The binder, an antibody Fv, covered an exposed strand and the neighbouring loops and helices of an anticodon-binding domain-containing protein from Candidatus Roizmanbacteria. This surface mixed hydrophobic side chains with charged and polar ones.

Target sequence: MGIIVEKLHDEKGIIWPESVAPFQVHLVGLDLKDEEINSKANKVYKVLQENNIEVLFDDRTDATAGNKFSDADLIGIPVRLVVSKRTGEKVEYKKRNEKNSNLYNLDEIISKIKDQKSKPS

Starting design: VH: EVQLVESGGGLVQPGGSLRLSCAASGFTFSRTNMHWVRQAPGKGLEWVASIDPRDGSTSYADSVKGRFTISADTSKNTAYLQMNSLRAEDTAVYYCAREALFENRRRLYTGIAYWGQGTLVTVSS VL: DIQMTQSPSSLSASVGDRVTITCRASQSIYKYLAWYQQKPGSAPSLLIYSASFLASGVPSRFSGSRSGTDFTLTISSLQPEDFATYYCQQYFDPTSWTFGQGTKVEIK

Backbone model:
Amino acid sequence: MGIIVEKLHDEKGIIWPESVAPFQVHLVGLDLKDEEINSKANKVYKVLQENNIEVLFDDRTDATAGNKFSDADLIGIPVRLVVSKRTGEKVEYKKRNEKNSNLYNLDEIISKIKDQKSKPS
Amino acid sequence: EVQLVESGGGLVQPGGSLRLSCAASGFTFSRTNMHWVRQAPGKGLEWVASIDPRDGSTSYADSVKGRFTISADTSKNTAYLQMNSLRAEDTAVYYCAREALFENRRRLYTGIAYWGQGTLVTVSS
Amino acid sequence: DIQMTQSPSSLSASVGDRVTITCRASQSIYKYLAWYQQKPGSAPSLLIYSASFLASGVPSRFSGSRSGTDFTLTISSLQPEDFATYYCQQYFDPTSWTFGQGTKVEIK
């Protein structure tokens, strides 16, 4: 069953319907002007890629946390991860269909993602 | 399709006030940042003000702080620029501009993809 | 404020020439730089975002590159429709955008 999603159309570069690739994970980096946090977020991204996980990485420093969460809700990727100053050595994990988020080590997150067969949708 | 239409420009005396409007269509207004950028005759582009309609946050160039106020009415898909205490230096074409969200190489990017055609404000005795 | 120093202020070139315009930031802005084209009597239009990515519909003769705080817009083979003024813009600081002074490109 497909999900019908209203999307922004624009003719100059946002082509959500035309440029969408199947992503399993939406990785949100917060506090990325801090070099340590920026490095950690990029390391998380790289490790996820090395594990053949399709990741959309929001590493913008020109968007607020609220902007990034609003955009993540609009895009609708099943799993959202957050790396921030608050998450320390862990990563925040939230499934789209669940109310709560939790902090896990990256290895735990990879296991959780790989244990999922396909997204209900 | 996305369209931005500015209105409200005209001739005004120094110290006067003027309100510009930017009507947007083809977008859900509440999902994208809006900006005003001006260009004095024969000069370059100058950023004036920004608003995020999602949380109401605003930013202003130092040259207009305290005199100009950006606002948005999401029910009308319209942004406004209230300009008070106008000076000759405020004479410019005022463009309304809107951010777009791009995906490239598995990353998200922002850029100003949409511009109106501008409205002229002339501040002269 | 982050200052954007753009050069040259103007140039004249022939159709087919390779044209290079530079923009230097007063501090690191990473890749948060855009290039705009503005034709006489028209609004600006986006050419390049994130220093090097072409906006939709922009011809492949345009390219952008970054070396540290130095940014370059290149037109590999100038066309008559490329007569315009070009602006760089930093958007690293979302509370204080700044544009370069502009480069006017005239076709001989």

Effects on binding were read from computed models of the complex and their scoring, not from measurements. Each trial mutated the template, the best design so far. Numbering runs sequentially along each chain; binder residues are labelled VH or VL, and unlabelled residues are the target's.

## Trial 1

VH E103L + VL Y30R replaced a CDR-H3 glutamate that grazed Phe23 and Leu56, and a CDR-L1 tyrosine with no steady contact. The pair scored above the starting design and became the template. VH Leu103 packed against Trp16, Phe23 and Leu56 and made a backbone hydrogen bond with Ile3, while VL Arg30 formed a salt bridge with Glu35. Leucine probably suited the hydrophobic patch better than a carboxylate, though either mutation could explain the gain.

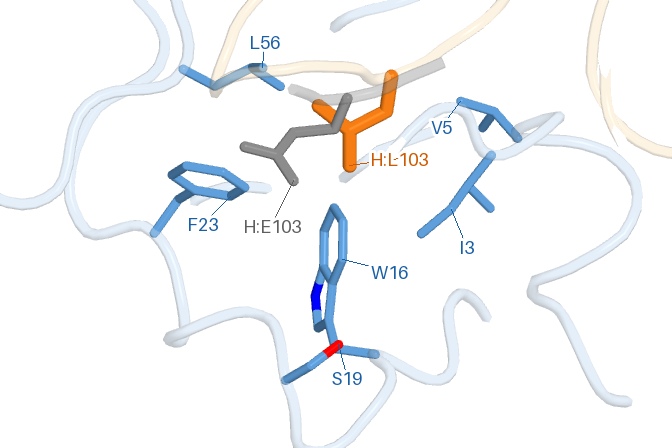
VH E103L near Ile3, Trp16, Phe23 and Leu56, with the old side chain gray, the new one orange and the target blue. Only one of the repeated predictions is pictured each time, with dashes for its possible hydrogen bonds; the discussion ignores those that don't recur across predictions.

## Trial 2

VH Arg106 lay against Phe23, formed a salt bridge with Glu54 and paired backbones with Phe57; VH Thr110 hydrogen-bonded to Arg60. Mutating both, VH R106M + VH T110V, scored far below the template. Methionine kept the backbone bond and touched Phe23 and Glu54, while valine rested against Arg60. Putting nonpolar groups against charged partners may have been costly, but the two effects were not separated.

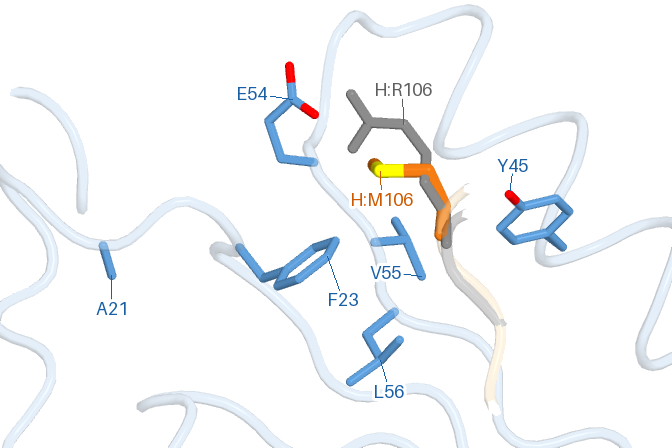
VH R106M beside Phe23 and Glu54.

## Trial 3

VH R98Y + VH L101N changed an arginine with no stable target partner and a leucine that touched Val5 and Asp71 and bonded to Val5's backbone. The result scored far below the template. No reliable pose emerged, so contacts could not explain it; lost hydrophobic packing or a disturbed CDR-H3 shape were both possible.

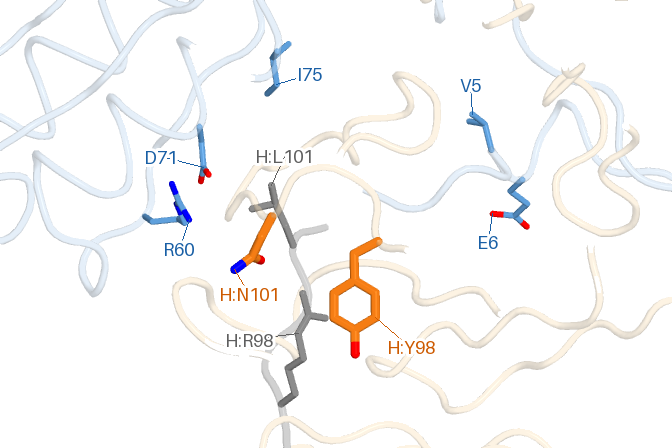
VH R98Y + VH L101N near Val5, Glu6 and Asp71.

## Trial 4

In VH D55E + VL Y32S, the aspartate had lacked a steady contact, whereas the tyrosine had hydrogen-bonded to Thr61 and packed against it and Asp62. This design scored above the template and replaced it. VH Glu55 hydrogen-bonded to Thr64, VL Ser32 only brushed Thr61, and VL Phe92 gained packing with Lys33. Glutamate's longer reach may have helped, as may the room freed by serine.

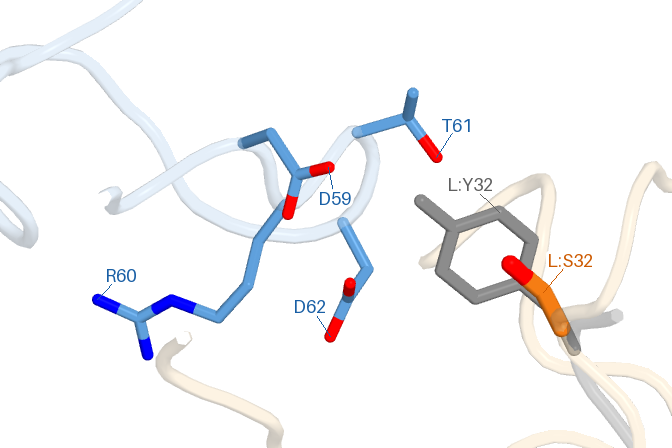
VL Y32S beside Thr61 and Asp62.

## Trial 5

VH Y109H exchanged a ring that scarcely reached Arg60 for a smaller one. It scored above the template and was carried forward. Histidine made equally little contact, but VH Glu55 gained a hydrogen bond to Asn67. The local contacts did not explain the benefit, which may have been indirect.

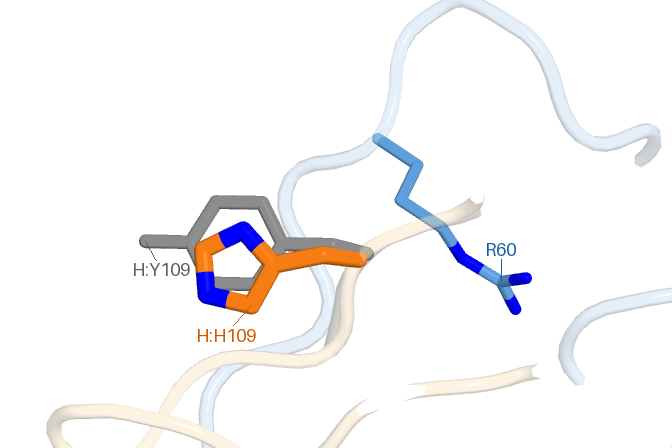
VH Y109H beside Arg60.

## Trial 6

VH L101F + VL S56A altered the leucine lying against Val5 and Asp71 and a serine that grazed Ile4. Together they scored below the template. Phenylalanine retained both Val5 interactions but lost Asp71, and alanine made no lasting contact. Although other CDR-H3 residues gained packing with Met1 and Arg60, the ring perhaps fitted this site less well than leucine.

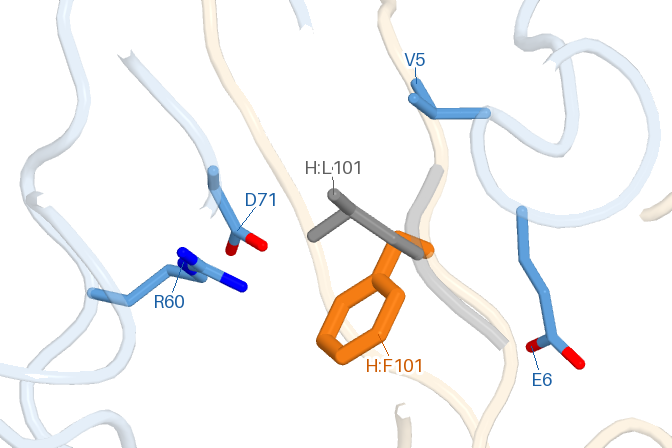
VH L101F near Val5 and Asp71.

## Trial 7

VH R106N, on its own, replaced the arginine contacting Phe23, Glu54 and Phe57. It scored about level with the template, which stayed. Asparagine preserved the Phe23 packing and Phe57 backbone bond, and VH Leu101 picked up Arg60. The Glu54 salt bridge thus appeared dispensable, suggesting that trial 2 suffered from something beyond its loss.

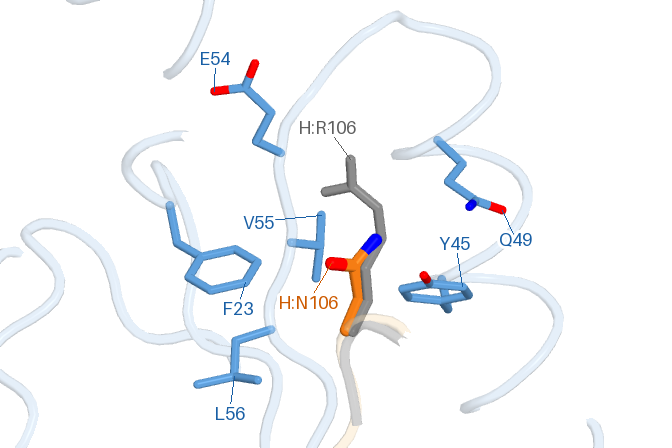
VH R106N beside Phe23 and Glu54.

## Trial 8

VH T28D + VH L108R put charges in place of a threonine with no steady contact and a leucine that touched Leu56, Asp58 and Ile75 and paired backbones with Phe57. The variant scored far below the template. Arginine kept the backbone bond but traded Ile75 for Arg60, and CDR-H3 lost contacts with Gly2 and Ile3. Repulsion from Arg60 in a partly hydrophobic site was a likely cause.

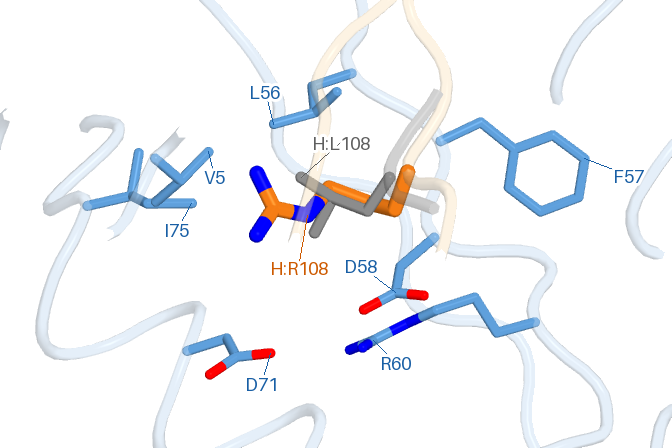
VH L108R among Leu56, Asp58, Arg60 and Ile75.

## Trial 9

Before VH D52Y + VH Y114R, the aspartate hydrogen-bonded to Asn67 and the tyrosine lightly touched Ile4 and Lys7. Scoring on a par with the template, the pair was not kept. VH Tyr52 packed against Asn67 and hydrogen-bonded to Ser70, while VH Arg114 found no steady partner. Asn67 gained a bond from VH Asn33 but lost VH Arg54 and VH Glu55, so the changes may have cancelled.

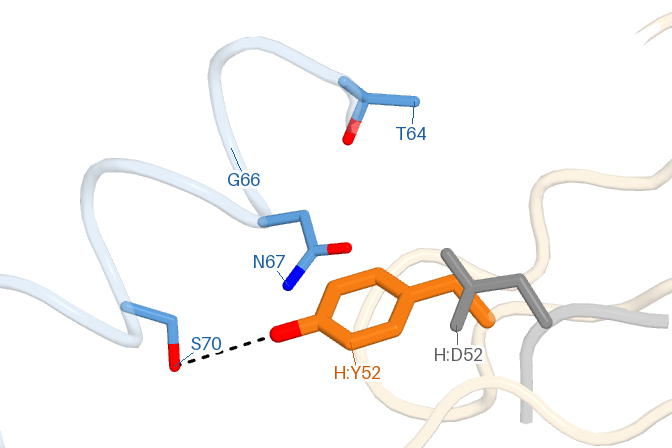
VH D52Y near Asn67 and Ser70.

## Trial 10

VH R106H + VH R107S removed adjacent arginines: the first contacted Phe23, Glu54 and Phe57, and the second lay against Phe57 and formed a salt bridge with Asp59. This combination scored below the template. Histidine kept the contacts that asparagine had, but serine only skimmed Leu56, Phe57 and Asp59. Given trial 7, losing VH Arg107 was the likelier cause.

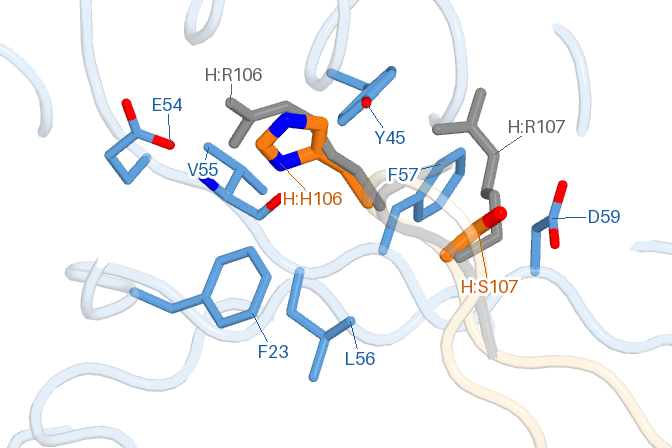
VH R106H + VH R107S near Phe23, Glu54, Phe57 and Asp59.

## Trial 11

VH L103D + VH R106K changed the leucine covering Val5, Phe23 and Leu56, along with the arginine paired with Glu54. The design scored far below the template. Aspartate held no steady contact, losing even the Ile3 backbone bond, while lysine kept Phe23 and Phe57 but not Glu54. Contacts with Asn67 and Glu6 also dropped away elsewhere. The hydrophobic patch probably could not accommodate a carboxylate.

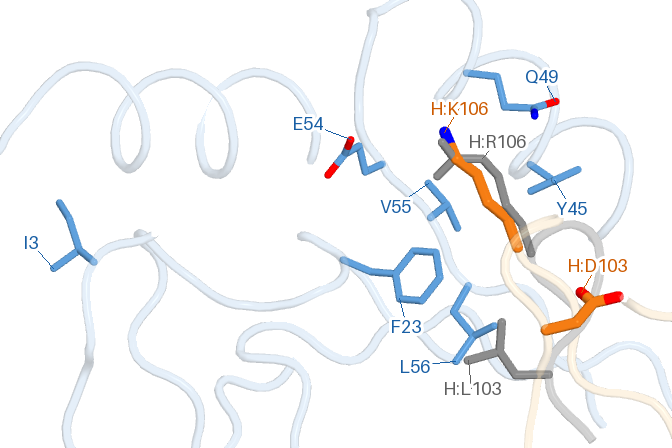
VH L103D + VH R106K near Ile3, Phe23, Glu54 and Leu56.

## Trial 12

VH Y114D made the tyrosine at the fringe of Ile4 and Lys7 acidic. It scored much like the template and was not adopted. Aspartate made no stable contact. Elsewhere, new contacts with Glu11 and Ile15 possibly offset losses at Ile4, Val5 and Glu6.

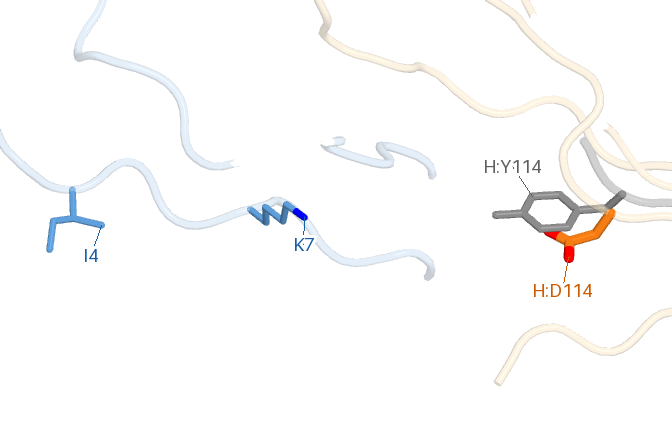
VH Y114D beside Ile4 and Lys7.

## Trial 13

VH R31F + VH E55S replaced an arginine resting on Leu74 and the glutamate hydrogen-bonded to Thr64 and Asn67. The variant scored roughly even with the template, which remained. Neither new residue engaged the target steadily, and some contacts with Val5, Glu6 and Asn67 disappeared. VH Phe29 took over Leu74 and VH Arg54 bonded to Ser70, perhaps compensating.

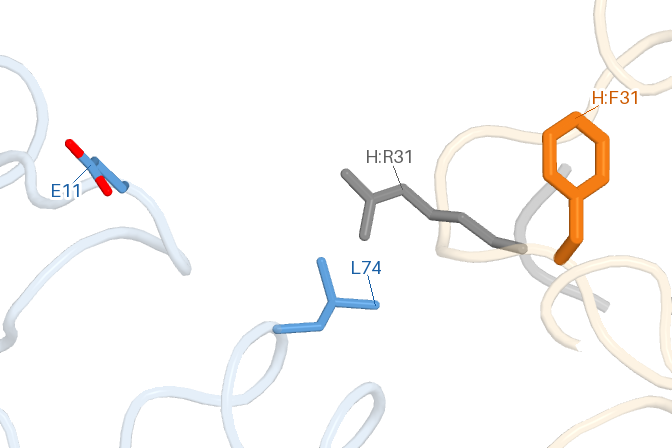
VH R31F near Glu11 and Leu74.

## Trial 14

VH D52E + VH L108V lengthened the aspartate bonded to Asn67 and shortened the leucine against Leu56, Asp58 and Ile75. Scoring neither clearly above nor below, it left the template in place. Glutamate only grazed Asn67; VH Asn33 gained a bond there, while VH Glu55 lost both of its own. Valine kept Leu56, Asp58 and the Phe57 backbone bond, touching Arg60 instead of Ile75. Unlike arginine, a smaller uncharged side chain seemed acceptable.

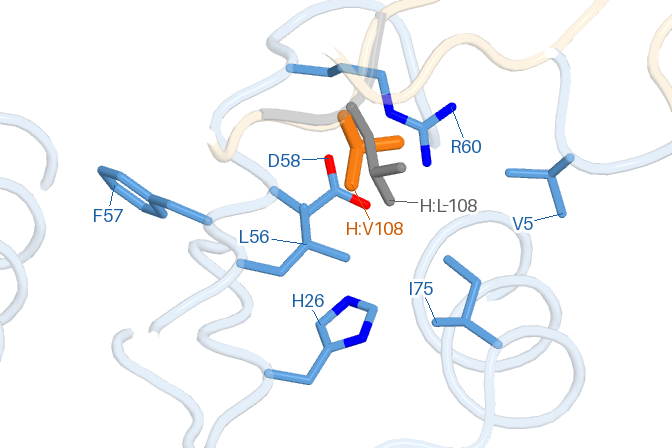
VH L108V among Leu56, Asp58, Arg60 and Ile75.

## The final design

The best design came from trial 5 and carried VH D55E + VH E103L + VH Y109H + VL Y30R + VL Y32S. It scored far above the start, with a confidently predicted interface.

Final sequence: VH: EVQLVESGGGLVQPGGSLRLSCAASGFTFSRTNMHWVRQAPGKGLEWVASIDPREGSTSYADSVKGRFTISADTSKNTAYLQMNSLRAEDTAVYYCAREALFLNRRRLHTGIAYWGQGTLVTVSS VL: DIQMTQSPSSLSASVGDRVTITCRASQSIRKSLAWYQQKPGSAPSLLIYSASFLASGVPSRFSGSRSGTDFTLTISSLQPEDFATYYCQQYFDPTSWTFGQGTKVEIK

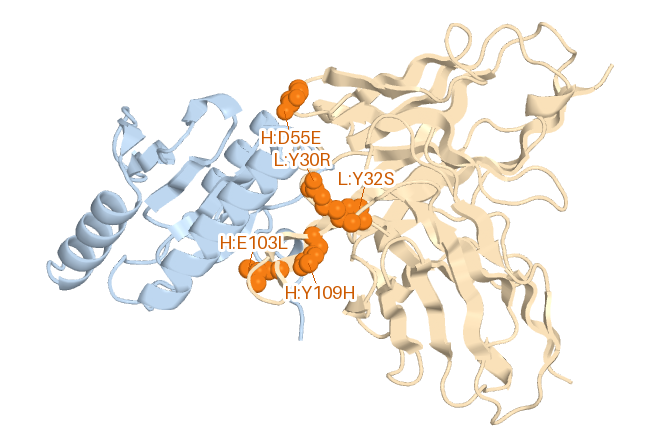
The final complex, with the target pale blue, the binder pale orange and the mutated side chains as orange spheres.

## What the predictions favored

CDR-H3 carried the modelled interface, pairing backbones with Ile3, Val5 and Phe57. The predictions favored aliphatic side chains there: VH Leu101 against Val5, VH Leu103 on Phe23 and Leu56, and leucine or valine at VH 108. They also appeared to favor VH Arg107 beside Asp59 and a hydrogen-bonding VH Thr110, although all these preferences came from paired mutations.

Around this core, the best design placed VL Arg30 opposite Glu35, a small residue at VL 32, and polar CDR-H2 side chains near Thr64, Asn67 and Asp71. VH His109 was the only gain shown in isolation. VH 106 accepted asparagine, and VH 31, 52, 55 and 114 seemed tolerant of change. The predictions argued against an acid at VH 103, a positive charge at VH 108, and, less certainly, asparagine or phenylalanine at VH 101 and nonpolar replacements at VH 106 and 110 together.